Biochemist: The target is a transglycosylase SLT domain-containing protein from an uncultured Caudovirales phage.

Target sequence: MTALLLASALALADPVPEAWLDAVAQIESSSQPAARGDRGAARGEFQFHKEAWADCSKIRRQAKLPIYPYSCATDRAKAREYARTWLTWIQAELSARIGRKALAHETWLAFNLGMSGFARIGYQACLAEEPRYVKAMKMYVIIYAPKDPRK

Starting minibinder: MIHVEFRINTSVLEAEMTEDDLESLLEAVGDFLRVSGGPDNPTVRVTATEVTDDGGEVELYEAVFTAGDRRYLRRRRR

Computed backbone of the complex, before any changes:
């Protein structure tokens, strides 16, 4: 396998839709930029952990995008920039692992559990614990149920 | 307006929406259970209730999802 094949896949990855960012913010924090979760280890609208923020910074540095400190996870605009980058990377990586384009709720599960955590349940939403399964269902419905298909 | 309650094992989710939005939501829930489910899917139960002009509530239906398909336990014609 060559570095050219990997770089080509990443270079062709479309960003996740903006609606996915809105949905993730809603299910992670009720869209609250000052939210803290996971006993204080998760921060902001998207509930980034410090390690995920650092990994996203590495990807952004390689793509020559602006880098922000973890304290910016509570800044609405900067956290959204990071969520866009991170979810886009996660969808691409998850899609490669499962051999098809990952759906919104699957991408969110990989974000929330970590890629290794989702791998441990075989990339299957039905094996997630009930609180996460319910949020995965919410994510699916928010993104894929048409609100008004002919409006 | 329709008041909807979803019960998923011990979790309860509630929302209010139009009948058209409710039908779209229920189809999406069914699709979710088909793409994300297996023999270990939790039971999903839904109750739809209409709030009448006089402030009363009338149950429209109660349904259970089995492998993504709805089975109505009770249903009123509208």
């Amino acid at each position: 396998m060559t570095a050219l094949l990997l770089a080509s896949a990443l270079a062709l990855a479309d960003p996740v839709p903006e609606a996915w960012l809105d949905a993730v913010a809603q299910i992670e924090s009720s869209s609250q930029p000052a939210a803290r979760g996971d006993r204080g280890a998760a921060r902001g609208e998207f509930q980034f952990h410090k390690e995920a923020w650092a990994d996203c910074s590495k990807i952004r540095r390689q793509a020559k995008l602006p880098i922000y400190p973890y304290s910016c996870a509570t800044d609405r605009a900067k956290a959204r920039e990071y969520a866009r980058t991170w979810l886009t990377w996660i969808q691409a990586e998850l899609s490669a692992r499962i051999g098809r384009k990952a759906l919104a709720h699957e991408t969110w599960l990989a974000f929330n559990l970590g890629m290794s955590g989702f791998a441990r349940i075989g990339y299957q939403a039905c094996l997630a614990e009930e609180p996460r399964y319910v949020k995965a269902m919410k994510m699916y419905v928010i993104i894929y149920a048409p609100k008004d298909p002919r409006k | 307006m329709i008041h909807v309650e979803f019960r998923i094992n011990t979790s309860v989710l509630e929302a209010e929406m139009t009948e058209d939005d409710l039908e779209s939501l229920l189809e999406a829930v069914g699709d979710f259970l088909r793409v994300s489910g297996g023999p270990d899917n939790p039971t999903v139960r839904v109750t739809a209730t209409e709030v009448t002009d006089d402030g009363g509530e009338v149950e429209l239906y109660e349904a259970v999802f089995t492998a993504g398909d709805r089975r109505y336990l009770r249903r009123r014609r509208r």

Structural biologist: No binder here has been made or tested; structures and outcomes alike are predictions.

Biochemist: The first candidate changes the binder's arginine 34 to glutamate, serine 36 to threonine, glycine 37 to glutamate and asparagine 41 to histidine. Does that reduce affinity?

Structural biologist: Yes, predicted affinity falls sharply. Loop residue 36 trades hydrogen bonds with the target's His105 and Cys126 for packing, while His41 keeps the bond to target Tyr133. No single mutation can be blamed.

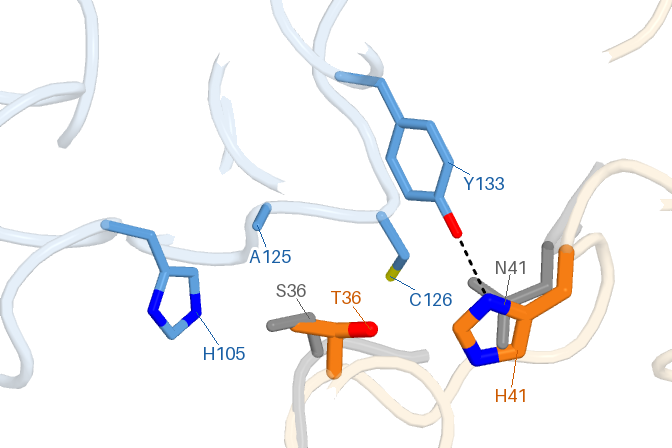
Serine 36 to threonine and asparagine 41 to histidine near His105 and Tyr133, with old side chains gray, new ones orange and target residues blue. Each close-up shows one of several predicted models, with close polar atoms joined by dashes; the discussion ignores those that don't recur across predictions.

Biochemist: Predict how leucine 25 to arginine, alanine 28 to leucine, glycine 37 to glutamine and proline 42 to asparagine affect complex formation.

Structural biologist: It is predicted to be strongly disfavoured, with no reliable pose. Helix residues Leu25 and Ala28 normally cover target Val141, where charge or bulk may fit badly.

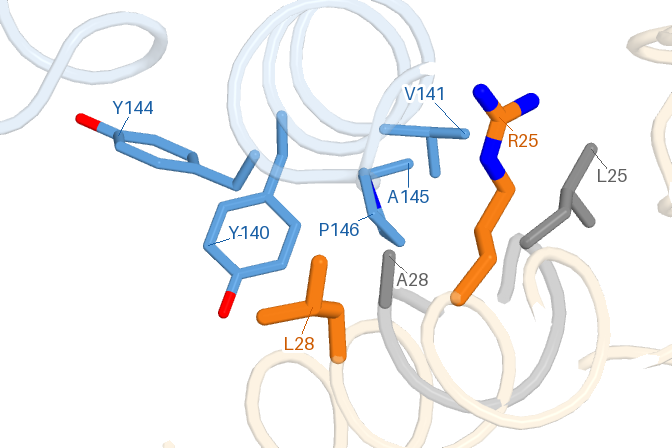
Leucine 25 to arginine and alanine 28 to leucine near Val141.

Biochemist: Do leucine 13 to arginine, leucine 33 to valine, valine 35 to phenylalanine and proline 42 to glutamine make a poorer binder?

Structural biologist: Yes, far poorer in prediction, and its placement is uncertain. Strand residue Leu13 lies against target Val134 and Lys138; that lysine could repel arginine.

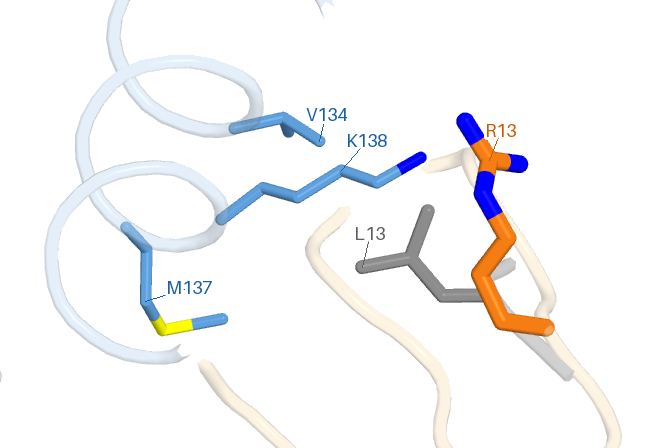
Leucine 13 to arginine near Val134 and Lys138.

Biochemist: With serine 24 to alanine, phenylalanine 32 to isoleucine and aspartate 40 to glutamine, binding stays about equal. True or false?

Structural biologist: False; predicted binding is much worse, without a dependable pose. The helix's Phe32 nestles among target His105, Tyr133, Ala136, Met137 and Tyr140, a pocket isoleucine may underfill. Alanine also cannot make Ser24's hydrogen bond to target Pro146.

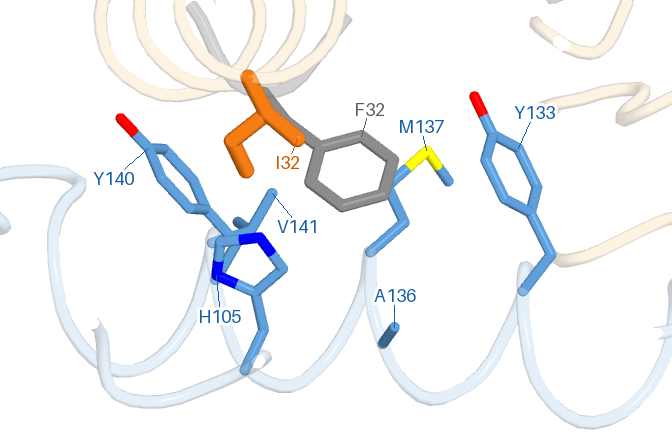
Phenylalanine 32 to isoleucine, overlaid on the incumbent's pose, near Tyr133 and Tyr140.

Biochemist: Do asparagine 9 to glutamine, leucine 13 to glutamate and glycine 37 to aspartate lower affinity?

Structural biologist: Yes, predicted affinity drops steeply, and the pose is unresolved. Longer glutamine might disrupt loop residue Asn9's hydrogen bond to target Glu130.

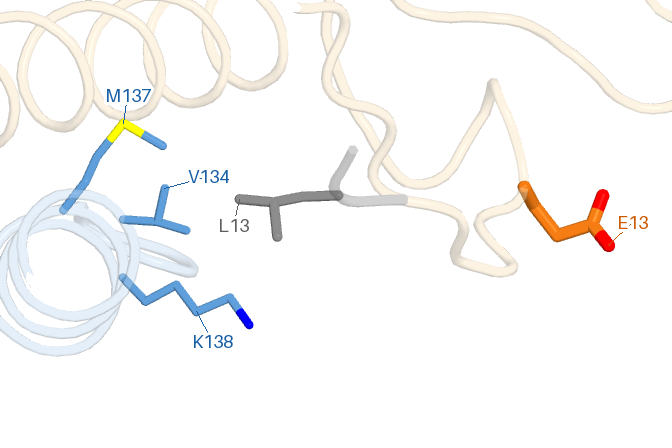
Leucine 13 to glutamate, overlaid on the incumbent's pose, near Val134 and Lys138.

Biochemist: What do valine 35 to isoleucine and serine 36 to threonine do to complex formation?

Structural biologist: It is predicted to be favoured, so this becomes the incumbent. On the helix, Val35 only grazes target Tyr140, whereas the larger Ile35 rests against it. That and new packing elsewhere, on target Tyr133 and Leu127, may outweigh Ser36's lost hydrogen bonds.

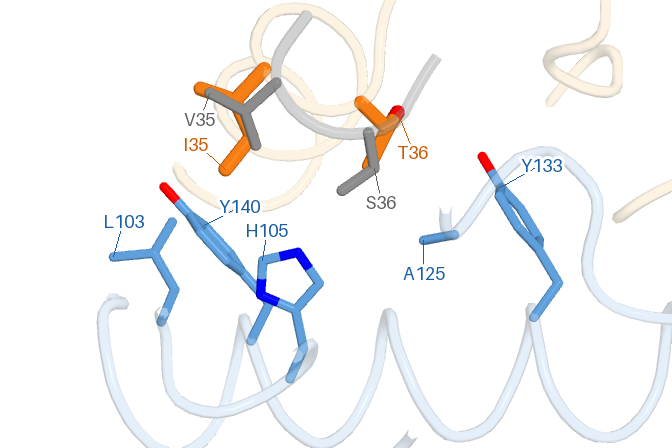
Valine 35 to isoleucine and serine 36 to threonine near Tyr140 and His105.

Biochemist: Is the candidate with serine 11 to alanine and serine 24 to aspartate poorer than the incumbent?

Structural biologist: Yes, it is modelled as far poorer. Strand residue 11 loses its hydrogen bonding to target Glu130. Asp24 still meets target Pro146, but brings charge to a nonpolar contact.

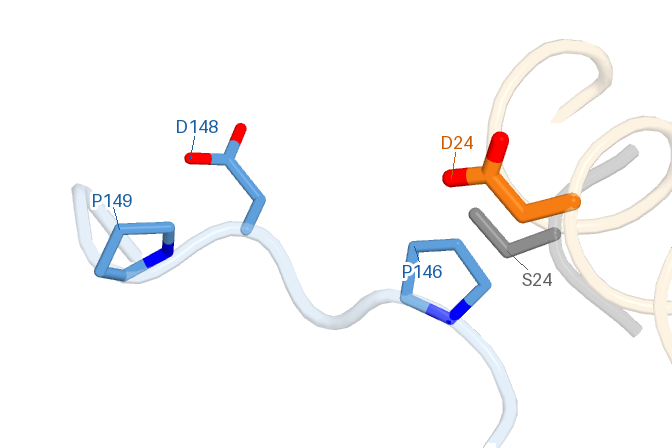
Serine 24 to aspartate near Pro146 and Asp148.

Biochemist: True or false: glutamate 27 to methionine, phenylalanine 32 to leucine and aspartate 40 to glutamate leave binding about equal.

Structural biologist: False; computed binding is much worse, with no settled pose. Leucine, like isoleucine, lacks the flat ring that probably suits Phe32's aromatic pocket.

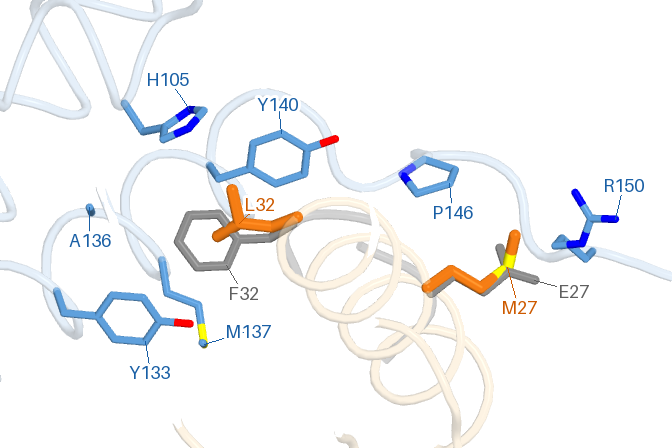
Phenylalanine 32 to leucine and glutamate 27 to methionine, overlaid on the incumbent's pose, near Tyr140 and Pro146.

Biochemist: Do leucine 25 to serine, valine 29 to proline, isoleucine 35 to glutamate and glycine 37 to alanine reduce affinity?

Structural biologist: Yes, greatly, by prediction, leaving the pose in doubt. Leu25, Val29 and Ile35 give greasy cover to target Val141, Met137 and Tyr140. Polar replacements probably spoil that, and proline tends to break helices.

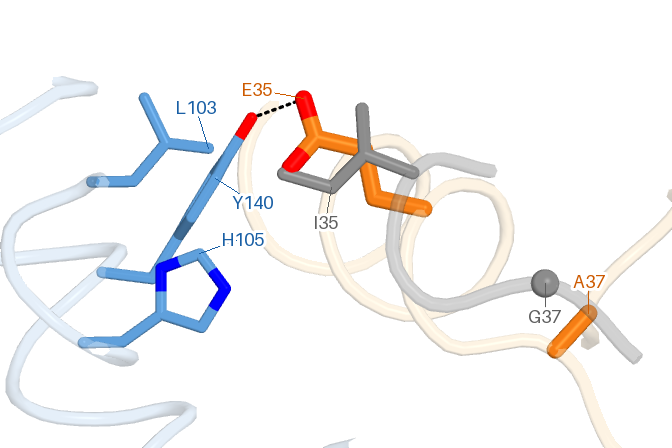
Isoleucine 35 to glutamate and glycine 37 to alanine near His105 and Tyr140.

Biochemist: Predict complex formation with isoleucine 8 to tryptophan, aspartate 31 to phenylalanine and valine 44 to phenylalanine.

Structural biologist: It comes out strongly disfavoured in the model. On the strands, Trp8 gives up target Met137 and Phe44 reaches it, while helix residue 31 slips away from target Tyr140. The large rings may crowd the interface.

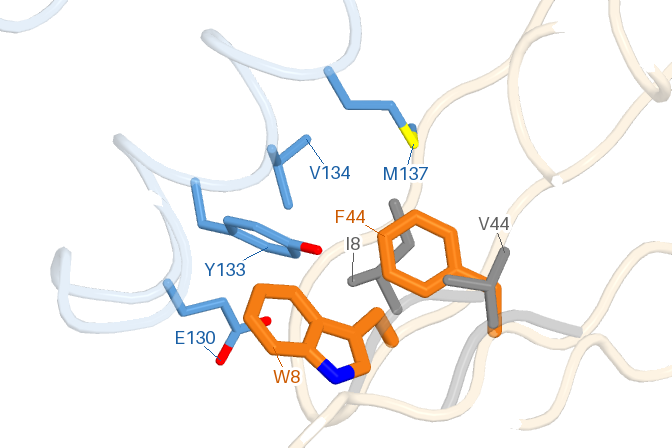
Isoleucine 8 to tryptophan and valine 44 to phenylalanine near Tyr133 and Met137.

Biochemist: Do asparagine 9 to glutamate, aspartate 31 to glutamate, asparagine 41 to glutamine and proline 42 to leucine give a poorer binder?

Structural biologist: Yes, a far poorer one is predicted. Positions 9 and 41 lose hydrogen bonds to target Glu130 and Tyr133, and Glu9 puts acid against acid.

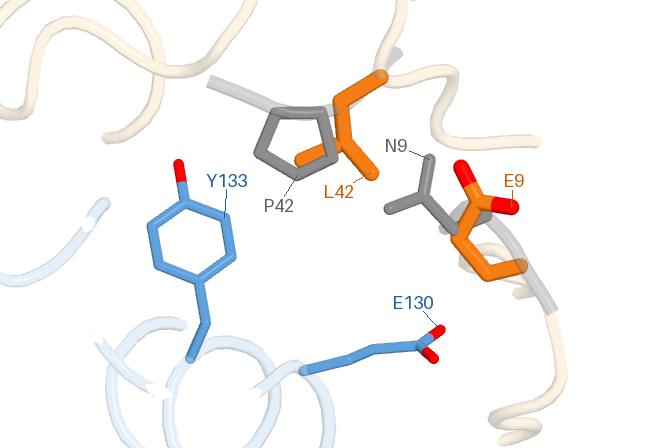
Asparagine 9 to glutamate and proline 42 to leucine near Glu130 and Tyr133.

Biochemist: Leucine 13 to glutamate, aspartate 20 to valine and glycine 68 to alanine leave binding about equal. True or false?

Structural biologist: False; predicted binding improves, and all three carry forward. Glu13 retains leucine's packing and adds a salt bridge to target Lys138. Loop residue Val20 newly meets target Ala145, while Ala68 makes no lasting contact. Glu13 also appeared in a losing candidate, so its companions seem to matter.

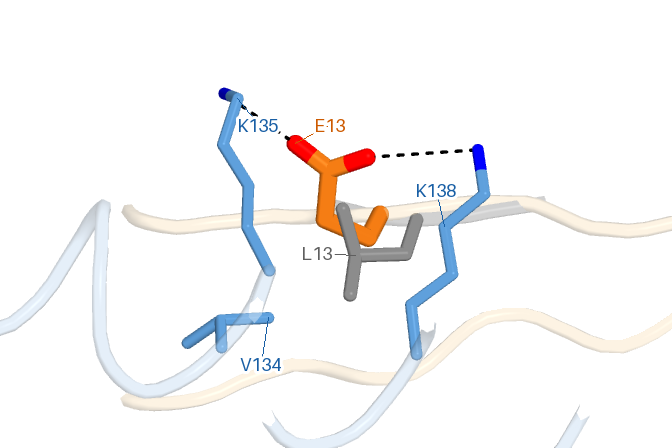
Leucine 13 to glutamate near Lys135 and Lys138, with the old binder overlaid on the new pose.

Biochemist: Do phenylalanine 6 to tyrosine, glutamate 13 to glutamine, glutamate 27 to arginine and asparagine 41 to serine cost affinity?

Structural biologist: Yes, heavily in prediction, with no trustworthy pose. Neutral glutamine cannot keep the salt bridge, and a hydroxyl may sit badly where strand residue Phe6 covers target Met137 and Val141.

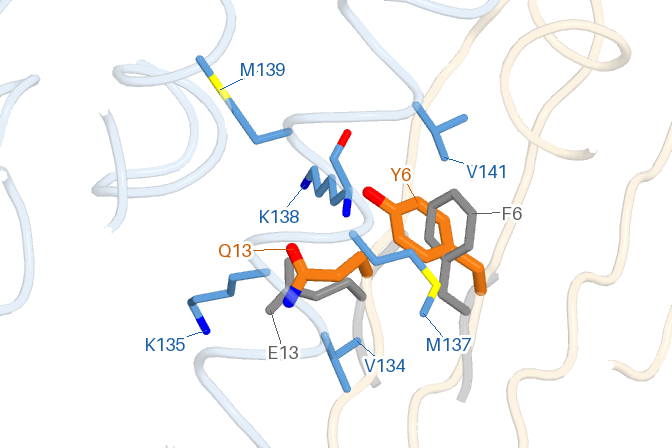
Glutamate 13 to glutamine and phenylalanine 6 to tyrosine, overlaid on the incumbent's pose, near Lys138 and Met137.

Biochemist: How do isoleucine 8 to valine and leucine 26 to valine affect complex formation?

Structural biologist: It is predicted to be disfavoured. Val8 keeps isoleucine's partners, and position 26 makes no regular contact either way. The binder's Ala15 and Met17 lose target Ile142, perhaps through an indirect shift.

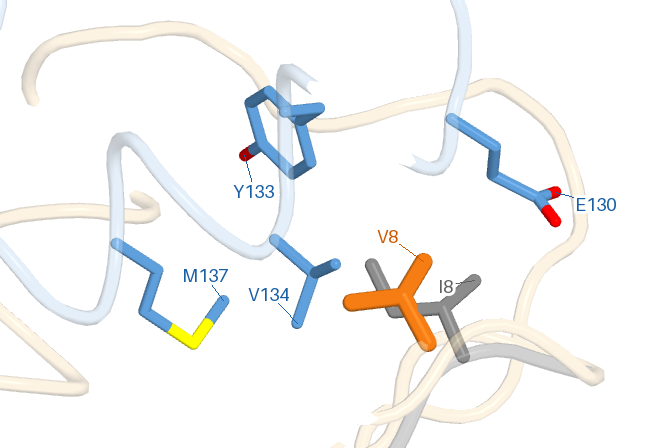
Isoleucine 8 to valine near Tyr133 and Val134.

Biochemist: Do isoleucine 2 to leucine, isoleucine 8 to valine, glutamate 14 to isoleucine and glycine 37 to glutamine make a poorer binder?

Structural biologist: No, a better one is predicted, and it becomes the incumbent. The mutated residues' contacts hardly change, including strand residue 14's backbone bond to target Lys138, so they don't explain it. Elsewhere, the binder's Glu19 and Val20 gain packing along target Lys147 to Pro149.

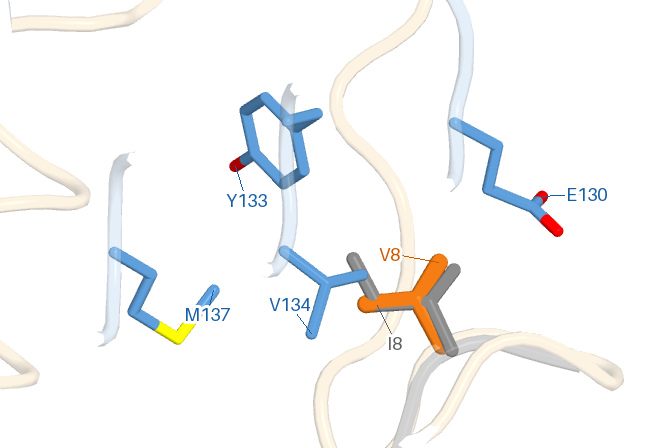
Isoleucine 8 to valine near Glu130 and Val134.

Biochemist: True or false: alanine 15 to leucine, glutamate 27 to aspartate and proline 39 to leucine leave binding about equal.

Structural biologist: False; modelled binding is worse. Strand residue 15 keeps target Ile142 and adds Lys138, but loop residue 39 leaves target Leu127. Proline's rigidity may hold that loop in place.

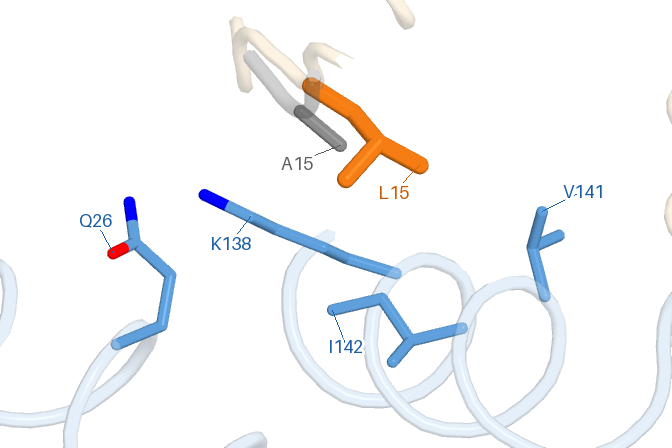
Alanine 15 to leucine near Lys138 and Ile142.

Biochemist: Do serine 11 to alanine and alanine 15 to leucine reduce affinity?

Structural biologist: No, predicted affinity seems steady, and the incumbent stays. Ala11 loses the hydrogen bond to target Glu130 but gains Pro131, and Leu15 again reaches Lys138. Neither mutation alone seems to account for the earlier losses.

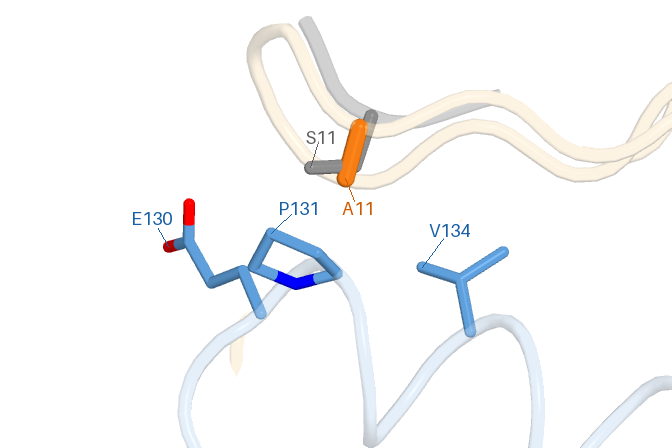
Serine 11 to alanine near Glu130 and Pro131.

Biochemist: Predict complex formation with serine 11 to aspartate, glutamate 13 to proline, leucine 25 to phenylalanine and leucine 33 to alanine.

Structural biologist: It is predicted to be strongly disfavoured, with no clear pose. Target Glu130 could repel Asp11, while proline forfeits the salt bridges to target Lys135 and Lys138 and may distort the strand.

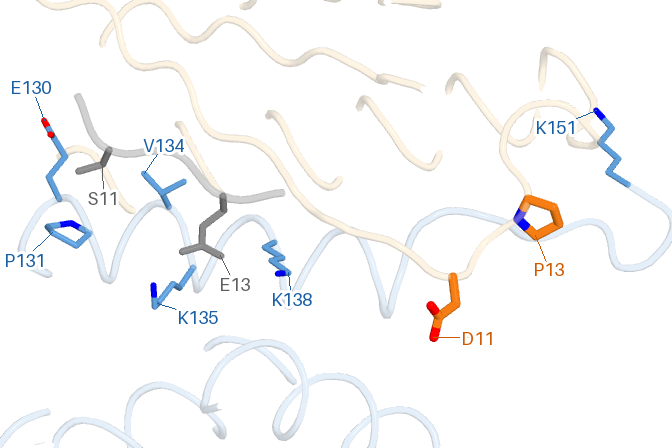
Serine 11 to aspartate and glutamate 13 to proline, overlaid on the incumbent's pose, near Glu130 and Lys138.

Biochemist: Do phenylalanine 32 to threonine, leucine 33 to glutamine, isoleucine 35 to methionine and glutamine 37 to lysine give a poorer binder?

Structural biologist: Yes, far poorer by prediction, and it cannot be placed reliably. Small, polar threonine probably leaves Phe32's pocket largely empty.

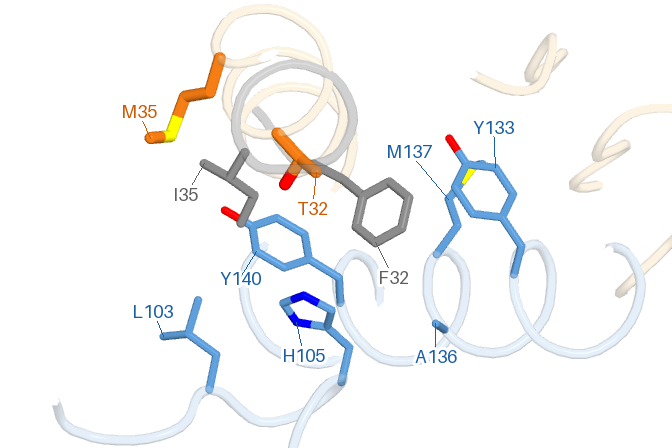
Phenylalanine 32 to threonine and isoleucine 35 to methionine, overlaid on the incumbent's pose, near His105 and Tyr140.

Biochemist: Which design is best overall, and what does this target want?

Structural biologist: The incumbent carrying Leu2, Val8, Glu13, Ile14, Val20, Ile35, Thr36, Gln37 and Ala68 is predicted to bind far better than the start, with a confidently modelled interface.

Final sequence: MLHVEFRVNTSVEIAEMTEVDLESLLEAVGDFLRITQGPDNPTVRVTATEVTDDGGEVELYEAVFTAADRRYLRRRRR

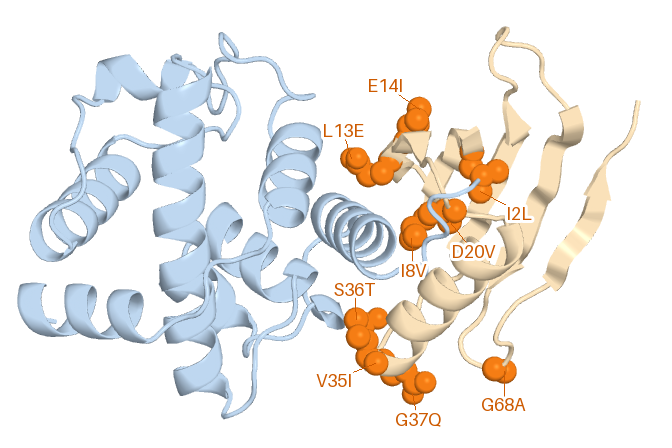
The final complex, target pale blue and binder pale orange, with side chains that differ from the start as orange spheres.

Structural biologist: The predictions favour nonpolar cover for the target's helix from Tyr133 to Ile142. The binder's Phe32 looks central, since every candidate replacing it fares far worse, though always alongside other mutations. Around it, Phe6, Val8, Ala28, Ile35 and Pro42 supply close packing, while Val20 and Pro39 reach target Ala145 and Leu127.

At the edges, the predictions favour neutral hydrogen-bond donors at binder positions 9 and 11 facing target Glu130, although alanine can be tolerated at 11. They also favour an acid at 13 beside target Lys135 and Lys138. They argue against like charges facing each other, prolines within the contacting helix or strand, polar replacements on the greasy face, and several large rings added at once.